Minibinder design against the Lacticaseibacillus paracasei HNH endonuclease

Target sequence: MKISDFVVGEIYKNSEIREAFKVSLMRGMARGKRTNSLVLVSKHVKASKANPYEDKWIGEKLHYTGEGQRGNQSLTSGQNRTLAESASNGVTLYLFEVLKQGEYSYRGLVSLDDPPYEMTEKDSDGNSRIVYKFPLTLIGGN

Starting binder sequence: NRDDDDDDARNDALNRIIQMMQQFIQLQIQLLRALRRQGGGDPDGQAIIRILREAIIRDVRILQELIDAADEAEDNQ

Predicted complex (target, then binder):
Amino acid sequence: MKISDFVVGEIYKNSEIREAFKVSLMRGMARGKRTNSLVLVSKHVKASKANPYEDKWIGEKLHYTGEGQRGNQSLTSGQNRTLAESASNGVTLYLFEVLKQGEYSYRGLVSLDDPPYEMTEKDSDGNSRIVYKFPLTLIGGN
Amino acid sequence: NRDDDDDDARNDALNRIIQMMQQFIQLQIQLLRALRRQGGGDPDGQAIIRILREAIIRDVRILQELIDAADEAEDNQ
Repeated sequence: MKISDFVVGEIYKNSEIREAFKVSLMRGMARGKRTNSLVLVSKHVKASKANPYEDKWIGEKLHYTGEGQRGNQSLTSGQNRTLAESASNGVTLYLFEVLKQGEYSYRGLVSLDDPPYEMTEKDSDGNSRIVYKFPLTLIGGN
Repeated sequence: NRDDDDDDARNDALNRIIQMMQQFIQLQIQLLRALRRQGGGDPDGQAIIRILREAIIRDVRILQELIDAADEAEDNQ
């Protein structure tokens, strides 16, 4: 499975994505250093009730929630930094959407067109916390 | 038994091309962002945006093929 094999709207397994992007573990964000990529996974609410990330489509922009299951998130750590700096770090962003557990739909390339912003949402324990939202605009794919 | 100088020069050149493509794609995405901010309300603006999106998609595919080629060259050493 190669990155160029993905087709927009087609369904893939987690293992196929991990193989293509050369990552050993895939969660919400996975940095593929060899492929200079960041894999973004957005789980639909029906796909997991334990999902603490409230991603929303507003027009052609996915307001993607940063990583961090508990407590306040940070723009300067982990893959939140990679995503926040993606306009200048050369990292290519790939979006997958999980509509049903185990089924990853490829949405294509995205870009961070607007600055990230903060909101208050609940974490996985139900506690209020600061999250960051990343407005991602679709570029597309095959 | 040392690596061939031609293999090192070829690998350096391929990696340099990959870096240049990454920079070029980054600039294309920056241009797309700017064009979208200008408000593509007219048909000419939307056509340019569509062409640039298609170019970015194609160039990212080429980039990944170049990365795959570089990885295969490393596996043959």

All structures and binding outcomes here come from computation, and none has been measured.

Step 1 mutates the binder's glutamine 26 to serine and isoleucine 56 to leucine. Gln26, in helix 1, rests on target Ser88 and hydrogen-bonds to the Gly90 backbone, while Ile56, in helix 2, packs against target Ile139. Introduce both and predicted binding falls steeply. The variant has no reliable docked structure, so the cause is unclear and the starting design remains the current lead.

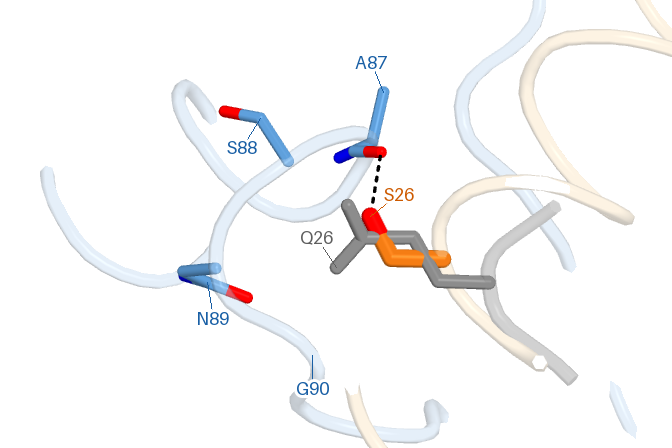
Glutamine 26 to serine near target Ala87 to Gly90, with the old side chain gray, the new one orange and target residues blue. The close-ups each come from a single predicted structure, whose polar contacts are dashed; some don't hold up in repeat predictions, and the text doesn't count them.

Step 2 changes valine 60 to tyrosine and arginine 61 to leucine. Val60 sits against target Thr92 and Leu109, and Arg61 hydrogen-bonds to the Ser4 backbone. Predicted affinity: far below the current lead. The model cannot place this binder with confidence; tyrosine may be too bulky for valine's space.

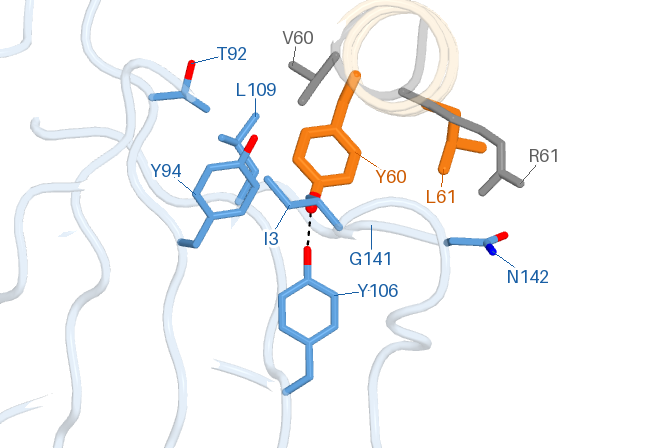
Valine 60 to tyrosine and arginine 61 to leucine near target Thr92, Tyr94 and Leu109.

Step 3 takes arginine 61, beside target Ser4, to threonine and aspartate 71 to tyrosine. Asp71 forms salt bridges with target Lys22 and Arg34. In the model, the pair is a non-event for binding, and is not kept. Thr61 only grazes the target, and Tyr71 lies against Arg34, perhaps making up for the lost salt bridges.

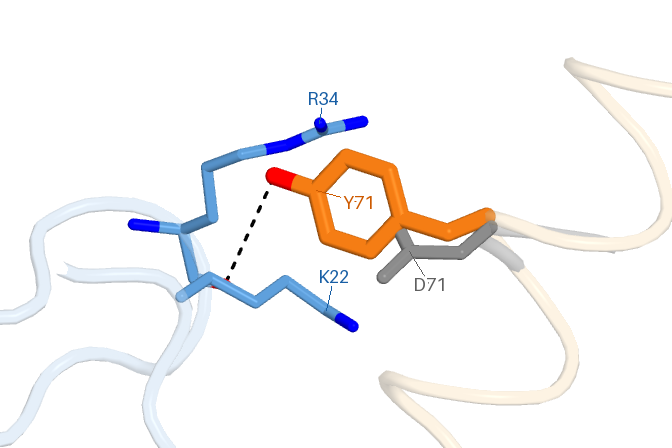
Aspartate 71 to tyrosine beside target Lys22 and Arg34.

Step 4 changes glutamine 30 to lysine and arginine 36 to asparagine. Gln30 hydrogen-bonds to the backbone of target Ala87. Arg36 pairs with target Asp113, leans on Thr137 and hydrogen-bonds to the Leu138 backbone. The predicted complex is likely looser than with the current lead. Lys30 finds no steady partner, and short, neutral Asn36 hardly reaches Asp113 or Thr137, so lost polar contacts are a plausible cause.

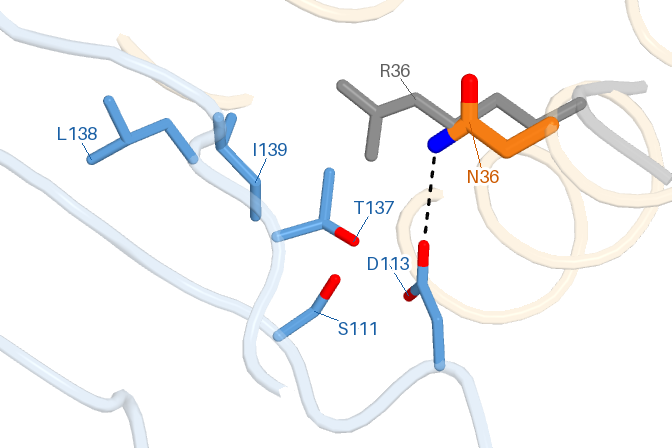
Arginine 36 to asparagine near target Asp113, Thr137 and Leu138.

Step 5 mutates glutamine 26, on the target's Ser88 and Gly90, to aspartate and isoleucine 56, on Ile139, to tryptophan. This variant seems, by prediction, to bind far less strongly than the current lead. No trustworthy pose emerges, though the large tryptophan ring could be crowding the interface.

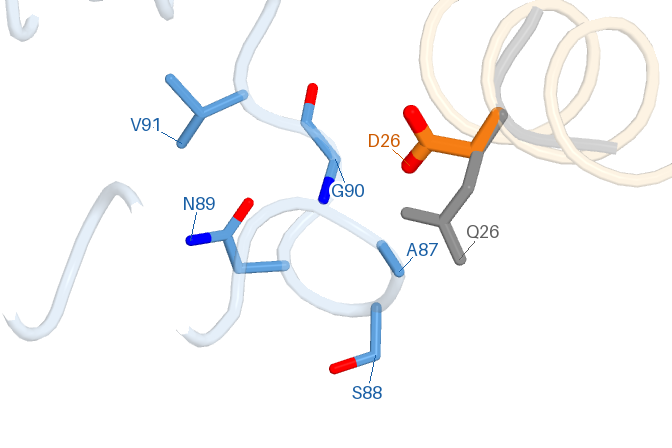
Glutamine 26 to aspartate, laid onto the earlier design's pose near target Ala87 to Val91.

Step 6 changes isoleucine 29, which packs on target Ile139, to leucine and aspartate 68, which brushes target Lys2, to alanine. Together they bring a decline in predicted binding. Ala68 stays marginal, Leu29 scarcely meets Ile139, and binder Ile56 and Arg33 lose their Ile139 packing and Asp113 salt bridge, respectively. The fit around Ile139 may depend on side-chain shape as well as hydrophobicity.

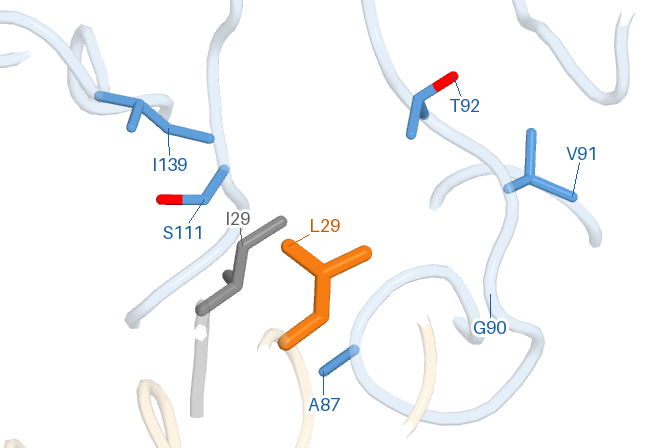
Isoleucine 29 to leucine near target Thr92 and Ile139.

Step 7 takes arginine 53 to lysine and isoleucine 67 to leucine. Arg53 hydrogen-bonds to the backbone of target Ile139, and Ile67 rests on Thr35. Computed affinity: an improvement, so both mutations enter the current lead. Lys53 packs against Ile139, Leu67 keeps the Thr35 contact, and binder Gln26 now packs on Ala87. Better packing may be responsible, but neither mutation can be credited alone.

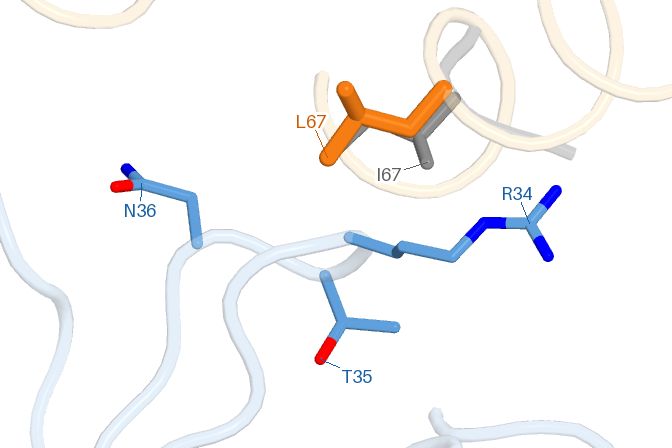
Isoleucine 67 to leucine beside target Arg34, Thr35 and Asn36.

Step 8 changes lysine 53, on target Ile139, to isoleucine and isoleucine 57, which covers Ile139, Gly140 and Gly141, to serine. The model reads this as a large loss for binding. Ile53 sits on Gly140, Ser57 has no lasting contact, and binder Gln26 loses its contacts with the Ala87 to Gly90 loop. Serine is probably too small and polar to cover this nonpolar patch.

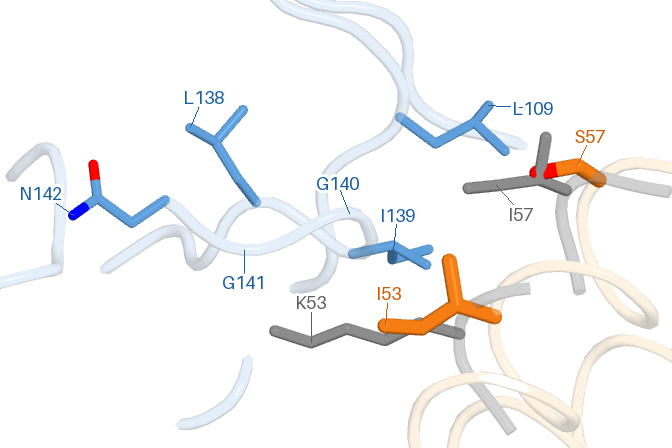
Isoleucine 57 to serine and lysine 53 to isoleucine near target Ile139 to Gly141.

Step 9 mutates glutamine 26 to aspartate and aspartate 68 to asparagine. Gln26 touches target Ala87, Ser88 and Gly90, while Asp68 skims Lys2 and Lys22. The modelled complex is likely no different in strength, and the current lead stands. Asp26 keeps the loop packing and the Gly90 hydrogen bond, and Asn68 remains peripheral. This tolerance points to Trp56 as the likelier problem in step 5, although the background differs.

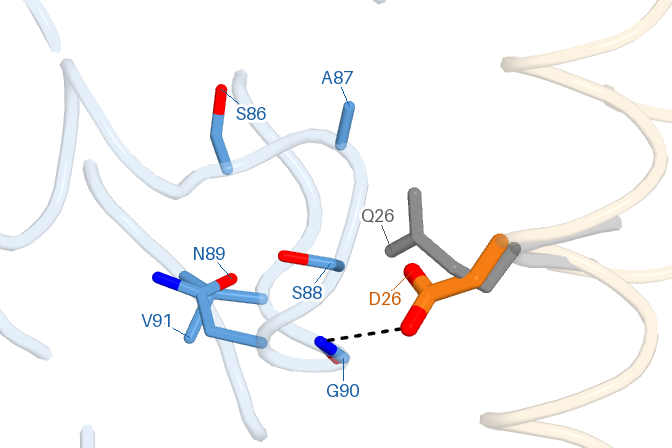
Glutamine 26 to aspartate against the target loop from Ser86 to Val91.

Step 10 changes the same two residues, with the same starting contacts: glutamine 26 to glutamate and aspartate 68 to serine. The prediction suggests weaker binding than the current lead. Glu26 holds Ser88 and Gly90 but loses Ala87, and Ser68 has no steady partner. These small differences do not clearly explain the decline.

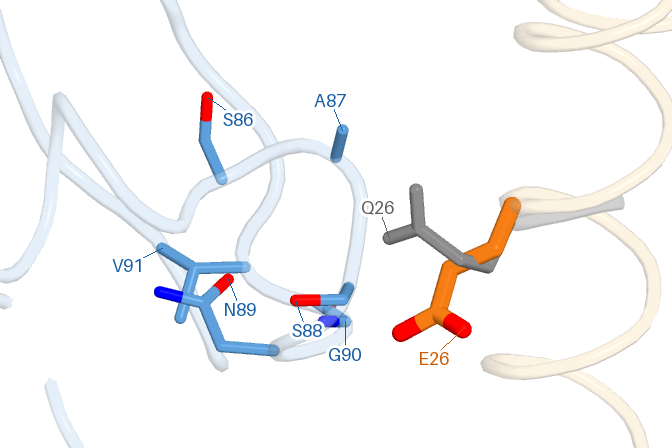
Glutamine 26 to glutamate near target Ala87, Ser88 and Gly90.

Step 11 takes lysine 53, on target Ile139, to valine and isoleucine 57, on Ile139 to Gly141, to tyrosine. Introduce these and predicted binding improves, making this the current lead. Val53 stays on Ile139, while Tyr57 packs against Leu109 and Ile139 and hydrogen-bonds to the Leu109 backbone. Binder Arg36 gains a bond to the Ile139 backbone. Nonpolar cover plus these polar anchors seems to outweigh the loop contacts that Gln26 gives up.

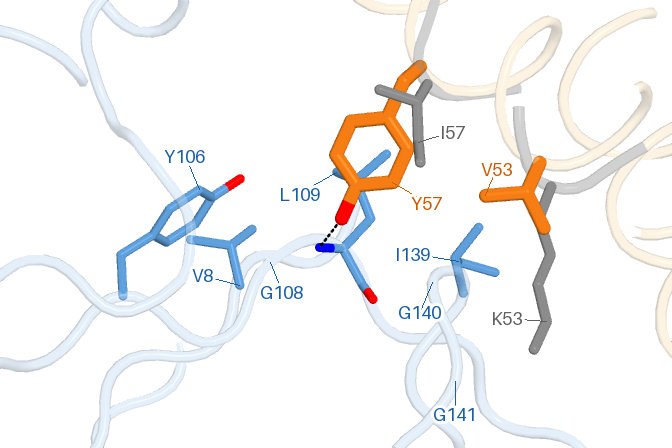
Isoleucine 57 to tyrosine and lysine 53 to valine near target Leu109 and Ile139.

Step 12 changes aspartate 6 to glutamate and aspartate 8 to arginine, both early in helix 1 and without steady target contact. Expected affinity: no departure from the current lead, which is retained. The new side chains also stay off the target, presumably why even a charge reversal matters little.

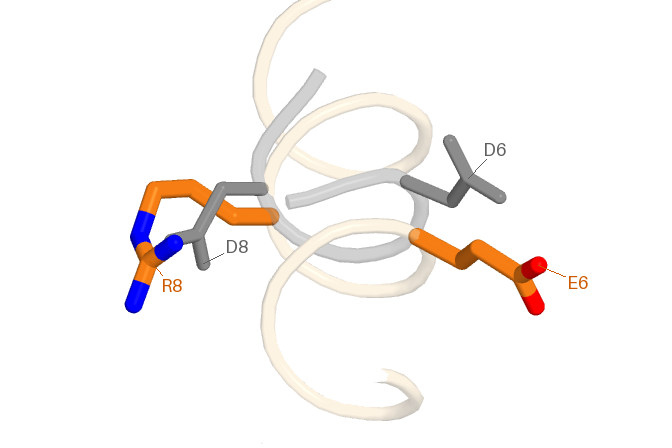
Aspartate 6 to glutamate and aspartate 8 to arginine, with no target residue close enough to draw.

Step 13 mutates tyrosine 57, which engages target Leu109 and Ile139, to valine and alanine 73, which has no regular partner, to valine. The computed result is a loss for binding. Val73 stays clear of the target, and Val57 only brushes Leu109. Losing the ring's packing and the hydrogen bond is the likely reason.

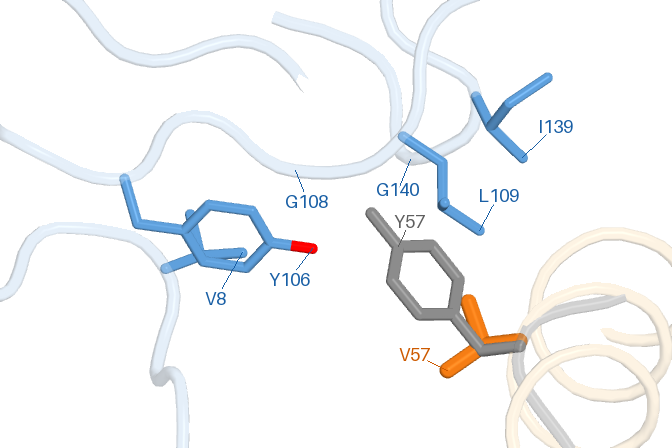
Tyrosine 57 to valine near target Leu109 and Ile139.

Step 14 changes tyrosine 57, on target Leu109 and Ile139, to methionine and glutamine 64 to asparagine. Gln64 packs on target Ile3 and hydrogen-bonds to the Thr35 backbone. The predicted complex is likely much looser than with the current lead. Met57 makes only glancing contact, and the shorter Asn64 bonds to Tyr94 in place of Thr35. Weakening two anchors at once may explain the size of the drop.

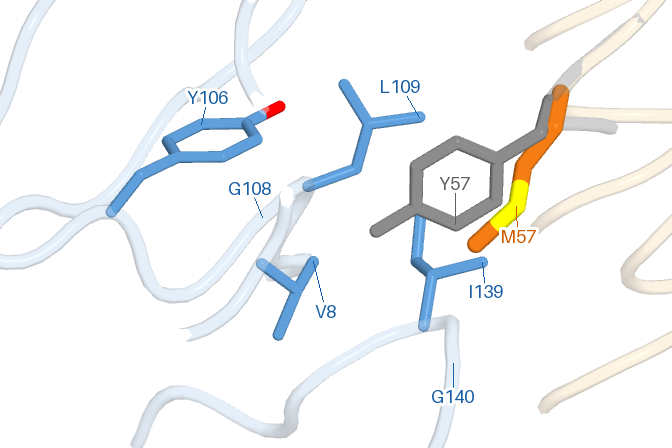
Tyrosine 57 to methionine near target Leu109, Ile139 and Gly140.

Step 15 takes asparagine 11, which lacks a steady contact, to alanine and arginine 61, on target Ser4, to asparagine. The variant appears in the model to bind about as strongly, and is not adopted. Ala11 stays off the target and Asn61 still rests on Ser4. As in step 3, arginine seems dispensable here.

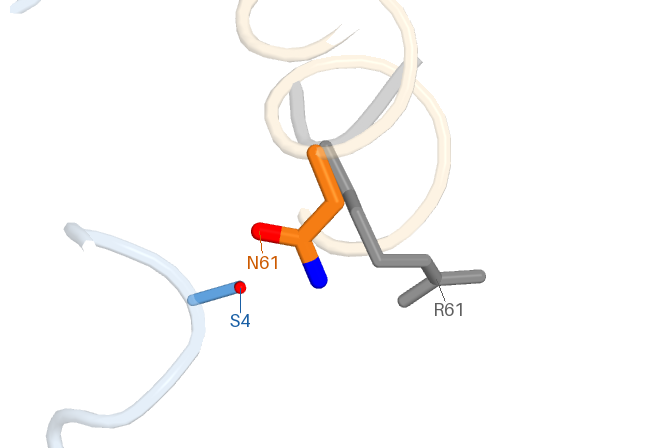
Arginine 61 to asparagine beside target Ser4.

Step 16 changes arginine 33 to glutamine and tyrosine 57 to phenylalanine. Arg33 packs on target Asp113 and bonds to its backbone, and Tyr57 holds Leu109 and Ile139. With both mutations, predicted binding declines. Gln33 hydrogen-bonds to Ser111, Leu112 and Asp113, but binder Arg37 loses its salt bridge to Asp114. Phe57 keeps the packing yet has no hydroxyl for the Leu109 backbone. Either the missing hydroxyl or the lost positive charge could contribute.

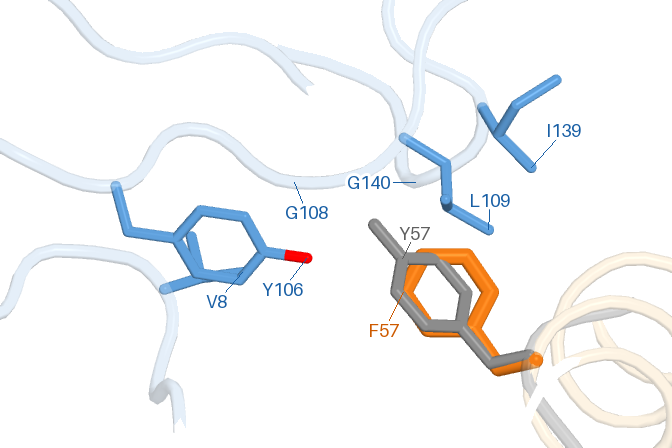
Tyrosine 57 to phenylalanine near target Leu109, Ile139 and Gly140.

The best design overall comes from step 11 and carries Val53, Tyr57 and Leu67. It is predicted to bind far better than the start, with a confidently modelled interface.

Final binder sequence: NRDDDDDDARNDALNRIIQMMQQFIQLQIQLLRALRRQGGGDPDGQAIIRILVEAIYRDVRILQELLDAADEAEDNQ

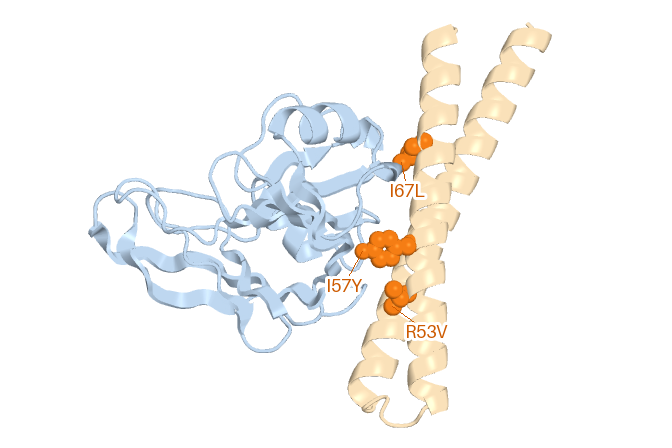
The final complex, with the target pale blue, the binder pale orange and side chains that differ from the start as orange spheres.

The predictions favor close nonpolar packing around target Ile139 and Leu109, supplied by binder Ile29, Leu32, Val53, Ile56 and Val60. At position 57 they favor tyrosine, which both packs and bonds to the target backbone. Around this core, they favor arginines at 33, 36 and 37 for target Asp113, Asp114 and the Leu138 to Ile139 backbone, with Gln64 and Leu67 against target Thr35. Binder Asp68 and Asp71 complement target Lys22 and Arg34, although Asp71 appears replaceable, as do positions 6, 8, 11 and 61.

Since the mutations come in pairs, the cautions are inferences: avoid large aromatics at 56 and 60, leucine at 29 or 56, shorter side chains at 36 and 64, and small or flexible replacements for Tyr57.